Client: The target is a lipocalin/cytosolic fatty-acid binding domain-containing protein from Eutheria.

Target sequence: MPAGLQSAVLGVVILVQARMAVQPDLDSQKIVGFWREVGVASDHNLALHTPKRLEGLFLTLNGANLTVKVVYNNSGSCETEKIVGSEMDVSGKFIFPGRRELQVLDTDYEHYAILRVSLHWRGSDFEVLKYFSRSLQDENEPGFWKFRELTADTGLYLVARQGRCAQLLKEVSV

Starting minibinder: MKIDPNDYSEKSLDKLLDYLLEETEKDEDGNYVFEFDDDVEIKSDNLEEVKKKAKKEIKNYFAFSPDHLYTVLYEFAQ

This is the structural model for those sequences.
Amino acid sequence: MPAGLQSAVLGVVILVQARMAVQPDLDSQKIVGFWREVGVASDHNLALHTPKRLEGLFLTLNGANLTVKVVYNNSGSCETEKIVGSEMDVSGKFIFPGRRELQVLDTDYEHYAILRVSLHWRGSDFEVLKYFSRSLQDENEPGFWKFRELTADTGLYLVARQGRCAQLLKEVSV
Amino acid sequence: MKIDPNDYSEKSLDKLLDYLLEETEKDEDGNYVFEFDDDVEIKSDNLEEVKKKAKKEIKNYFAFSPDHLYTVLYEFAQ
């Protein structure tokens, strides 16, 4: 009897498990800097008229401490906030006070990043996937097809591109 | 119909907090207490201070996803 009959079955199982892996060896130092929010997808029905919109992030990493400067467009006014979290044992996964999690699902470091934001508040779980770009312009978004595949079974929002507050964040933080 | 989304959200958040605090009484230490989350409490002997602090903490909690805060407020208002 050929000794190789079991290998084909085991090979299939290993390939399926490997395909479920998210980016395993993120270099967290390479995600620092400016990011503009381009796309949002959620497993909740999001309201159309939000009072303020997240437009961008500026990330800095000092040891395990991730500092996130967030910029909002609040009805035409730019507001910023600084939030500090810590990198967990899994590279690219960060925990913030109140069981808030931010995880980098995929990035090429130089053009795009796909992030998962997870919140747990008063017994409810909230998850949102976000597509971020290094660019202020809506052109050549190389990871957008991956974002669309990850969000195929959820609602997908394309955030309107009037990134005045994101532009200010990039200029002030350089 | 000219609705300022920021004003609507502030009024809705005020209503939510009034509802959550409506039966709150002082504890044995003389404080009103709001349970923000498991093991996280906001206390003061002044109920308006509890409400003000709770509003600030709710907004800060949803800093990464303000869309979800608005969804919570919208569902409450239904």

Consultant: Every structure and every effect on binding here is a computed prediction, not a measurement.

Client: Is the binder's D4T variant worse at binding than the starting design?

Consultant: No, it is predicted to be about equivalent. D4, in a loop, only grazes target S75, and threonine finds no lasting partner. The starting design remains the running best.

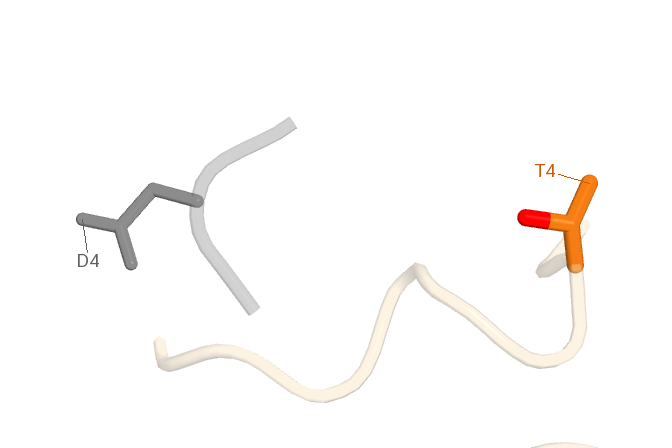
D4T, with the old binder overlaid on the new pose, the old side chain gray and the new orange; target residues, otherwise blue, are too distant to appear. Only one of the repeated predictions is pictured each time, with dashes for its possible hydrogen bonds; the text follows the consensus of the predictions, so the two can differ.

Client: Should F62G be avoided?

Consultant: Yes, predicted binding drops sharply. F62, in helix 2, rests against target L119 and W121, and with glycine no reliable bound arrangement emerges. Glycine removes that hydrophobic contact and may also destabilize the helix.

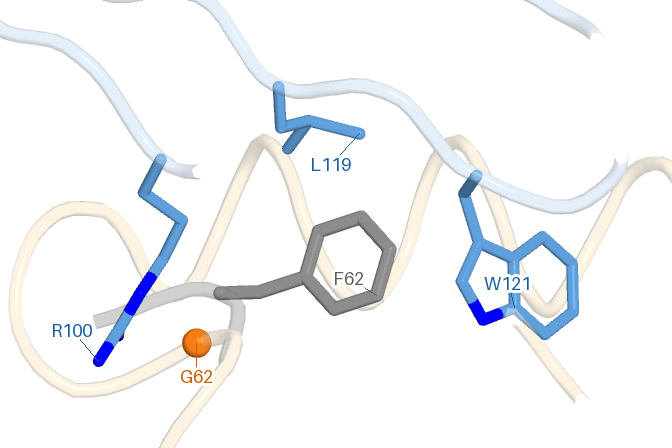
F62G with target R100, L119 and W121.

Client: If the Y70F candidate were made, would it lose grip?

Consultant: No, its modelled grip stays about the same, so the swap isn't kept. Y70, in helix 3, lies along target A47, H49, T50 and P51, while phenylalanine only brushes T50. Binder Y8 picks up A47 and T50, which may compensate.

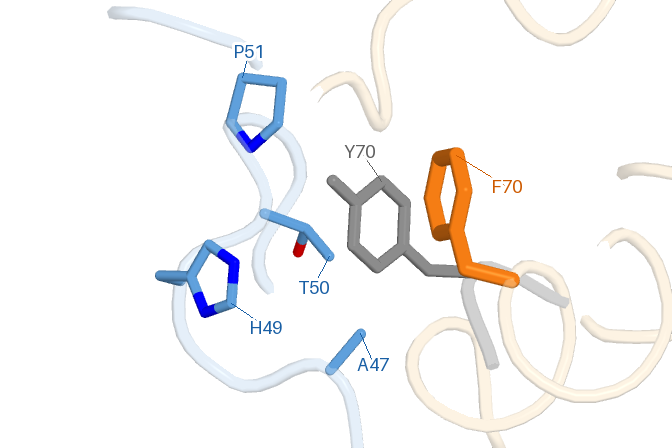
Y70F with target A47, H49, T50 and P51.

Client: Is F62T worse at binding than the running best?

Consultant: Yes, it is predicted to be far worse. The binder again cannot be placed with confidence. Small, polar threonine probably can't replace an aromatic ring against target L119 and W121.

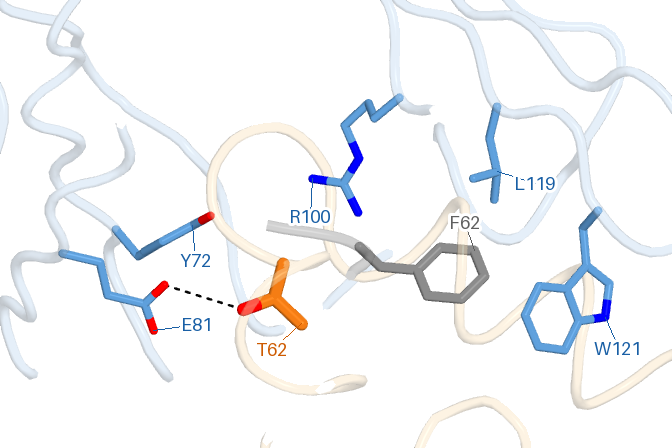
F62T with target Y72, E81, R100, L119 and W121.

Client: Should D38E be avoided?

Consultant: No, it greatly boosts predicted binding and becomes the running best. This loop residue keeps its salt bridge to target R99 and adds a hydrogen bond to the backbone of target G123. Glutamate's extra methylene plausibly lets it reach both. Next door, binder D37 gains contact with target W121.

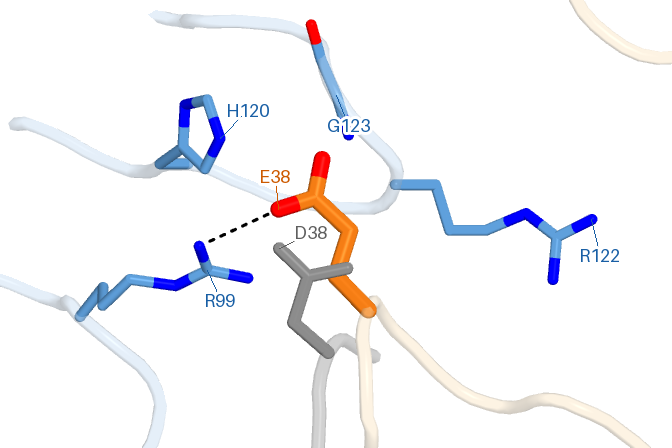
D38E with target R99, H120, R122 and G123.

Client: With D38E carried forward, would V72L loosen the grip?

Consultant: Yes, the grip is expected to loosen. V72, in helix 3, touches target W121 and F126, whereas leucine keeps only W121. Binder F76 also loses W121, so the longer side chain may disturb how the helix sits.

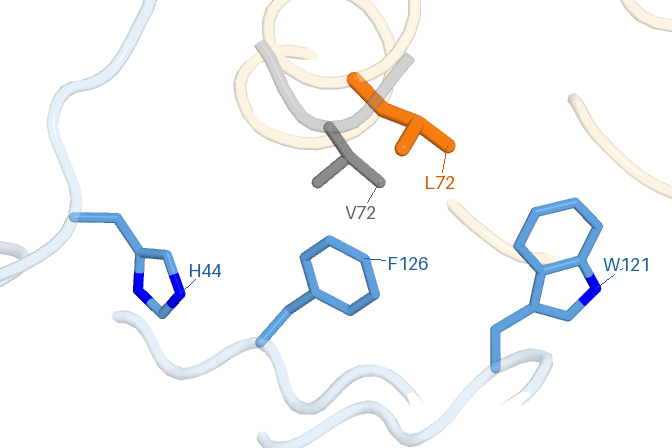
V72L with target H44, W121 and F126.

Client: Does the F64Y candidate bind worse than the running best?

Consultant: Yes, far worse in the prediction. F64 reaches from a loop into a hydrophobic pocket of target V68, V70, I83, F96 and L102, and its backbone hydrogen-bonds to target K130. With tyrosine the binder shifts: the residue lies against target I83 and R100, and its backbone bonds to target Y72. The pocket probably cannot accommodate the polar hydroxyl.

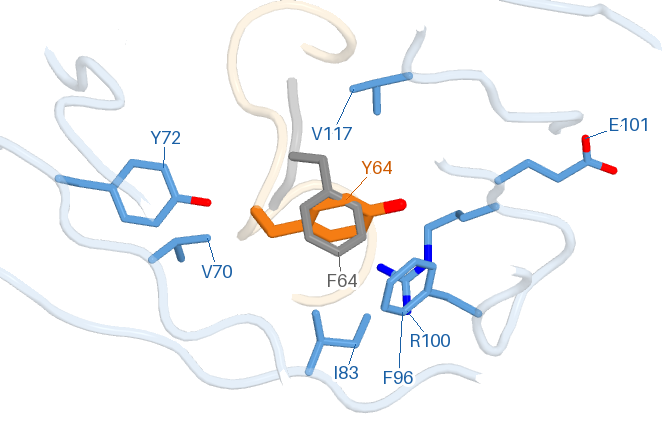
F64Y with target residues including V70, Y72, I83, F96 and R100.

Client: Should I avoid F36T?

Consultant: Yes, computed binding drops. F36, in strand 2, holds target W121 through both packing and a backbone hydrogen bond. Threonine keeps neither, and binder E35 and D37 lose their hydrogen bonds to target R122. The ring seems to anchor this whole stretch.

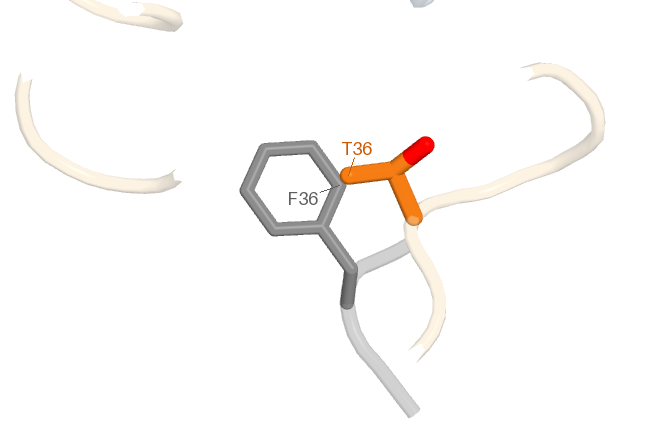
F36T, with the old binder overlaid on the new pose and no target residue near enough to draw.

Client: Would an L73F candidate lose grip?

Consultant: Yes, its predicted grip loosens. L73, in helix 3, sits against target W121, which phenylalanine only skims. Binder D67 also loses its backbone hydrogen bond with target A47, suggesting that the bulkier ring nudges the helix.

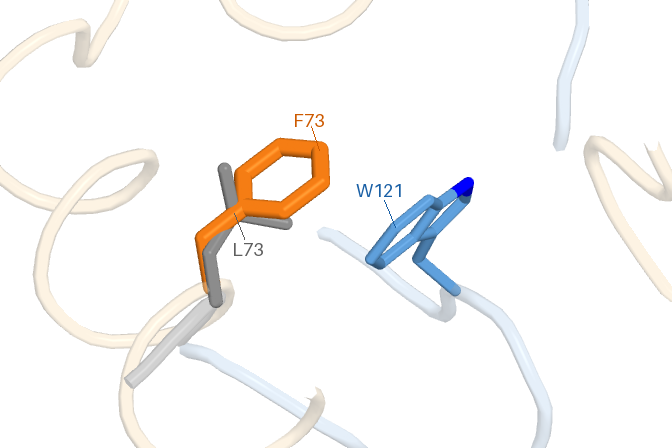
L73F with target W121.

Client: Is E38P worse at binding than the running best?

Consultant: Yes, it is modelled as much worse. Proline still touches target R99, but with no carboxylate it forms neither the salt bridge nor the hydrogen bond to target G123. Its rigid ring may also distort the loop.

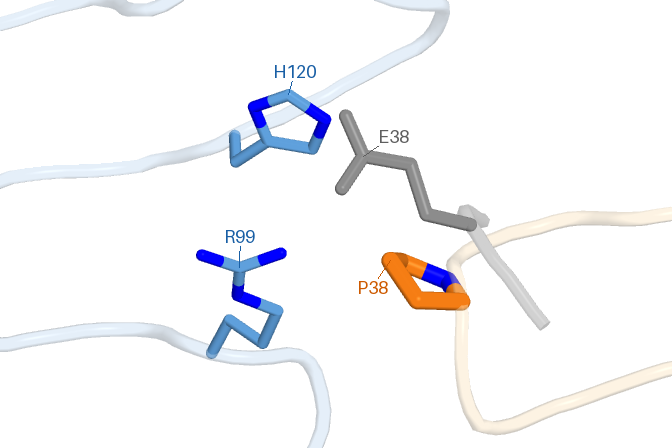
E38P with target R99 and H120, the old binder overlaid on the new pose.

Client: Is A63R a swap to avoid?

Consultant: Yes, predicted binding falls. A63, in the loop beside F64, nestles against target I83 and makes a backbone hydrogen bond to target Y72. Arginine makes only glancing contact with target K52, Y72 and E81, and binder N60 and Y61 lose contacts with target R100. The spot may be too tight for it.

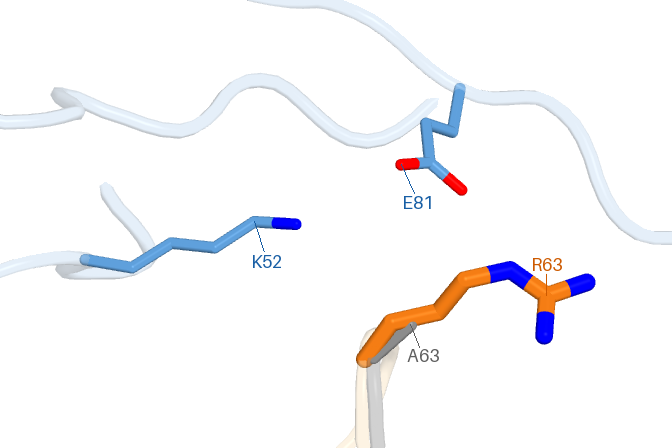
A63R with target K52 and E81, the old binder overlaid on the new pose.

Client: If E10D were made, would it lose grip?

Consultant: Yes, a looser grip is predicted. E10, in helix 1, hardly reaches target P51, and aspartate has no stable contact. Binder Y8 loses target A47 and T50, but the contacts at position 10 don't explain the decline.

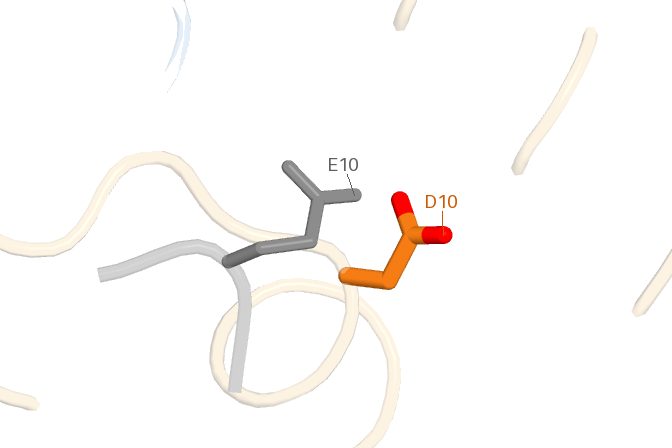
E10D, with the old binder overlaid on the new pose and no target residue near enough to draw.

Client: Is the H68L candidate worse at binding than the running best?

Consultant: No, it is predicted to be better, and H68L joins D38E in the running best. H68, in helix 3, contacts target H44, L46, F126 and V128. Leucine keeps all but F126, while binder T71 trades target L46 for H44. A nonpolar side chain may suit this largely hydrophobic patch better than histidine does.

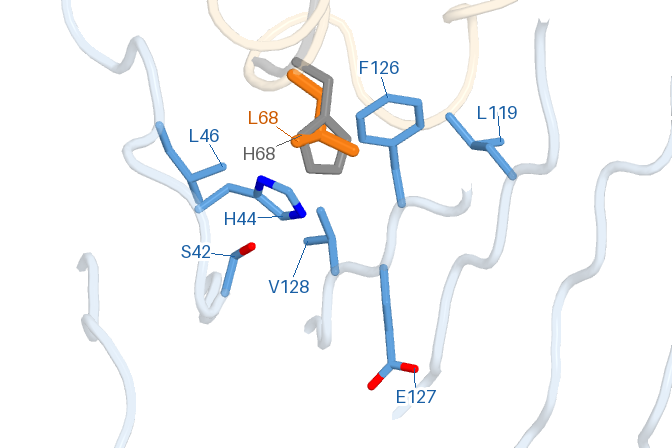
H68L with target residues including H44, L46, F126 and V128.

Client: On that design, should L20F be avoided?

Consultant: Yes, modelled binding drops steeply. L20, in helix 1, is only at the fringe of target W121 and R122. Phenylalanine keeps no regular contact, and binder E23 loses its salt bridge to R122. The ring may upset the binder's own packing, though the contacts alone hardly explain so large a loss.

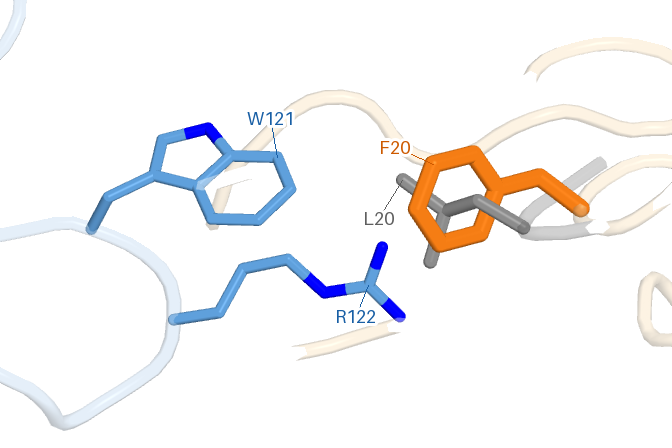
L20F with target W121 and R122.

Client: Would the F64M candidate lose grip?

Consultant: Yes, its predicted grip loosens greatly. Methionine keeps the bond to target K130 and the pocket contacts except target V70, but a flexible chain may fill the space less well than a flat ring. Farther off, binder E23 and D37 lose their bonds to target R122.

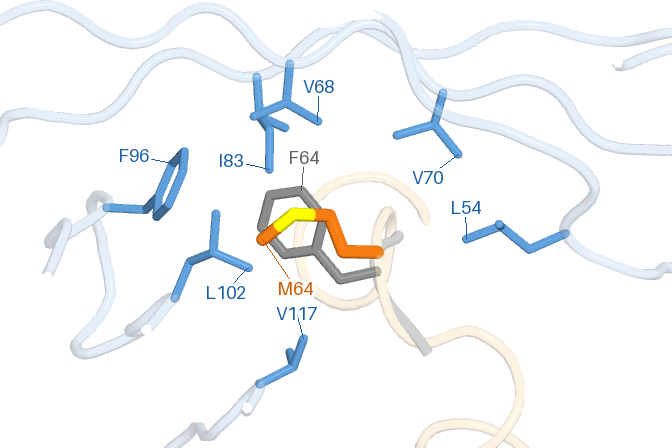
F64M with target L54, V68, V70, I83, F96, L102 and V117.

Client: Which design comes out best overall?

Consultant: D38E/H68L, which is predicted to bind far better than the start, with a confidently modelled interface.

Its sequence: MKIDPNDYSEKSLDKLLDYLLEETEKDEDGNYVFEFDEDVEIKSDNLEEVKKKAKKEIKNYFAFSPDLLYTVLYEFAQ

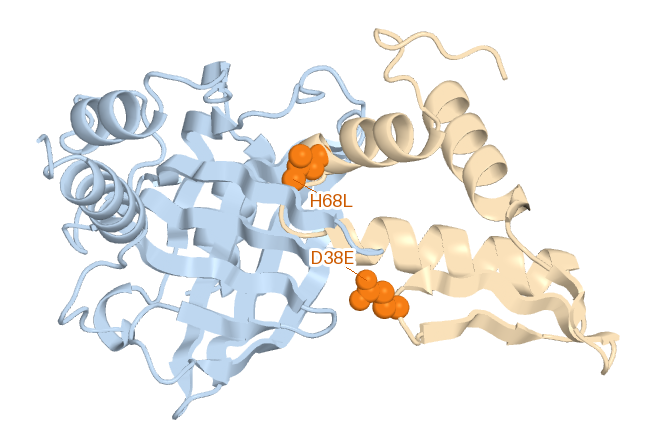
The whole final complex, with the target pale blue, the binder pale orange and the D38E/H68L side chains as orange spheres.

Client: So what does this target want from a binder?

Consultant: The predictions favor phenylalanine at binder position 64 for the hydrophobic pocket, and at 62 and 36 against target W121. They prefer glutamate at 38, linking target R99 and G123, and leucine at 68 against target H44, L46 and V128. Binder positions 4 and 70 tolerate the one swap tried at each.

They argue against small side chains at binder 36 and 62, proline at 38, and even tyrosine or methionine at 64. Extra bulk fares poorly at binder L20, A63, V72 and L73, as does shortening E10. The favored binder keeps its aromatic anchors, with compact neighbors around them and an acid long enough to reach two partners.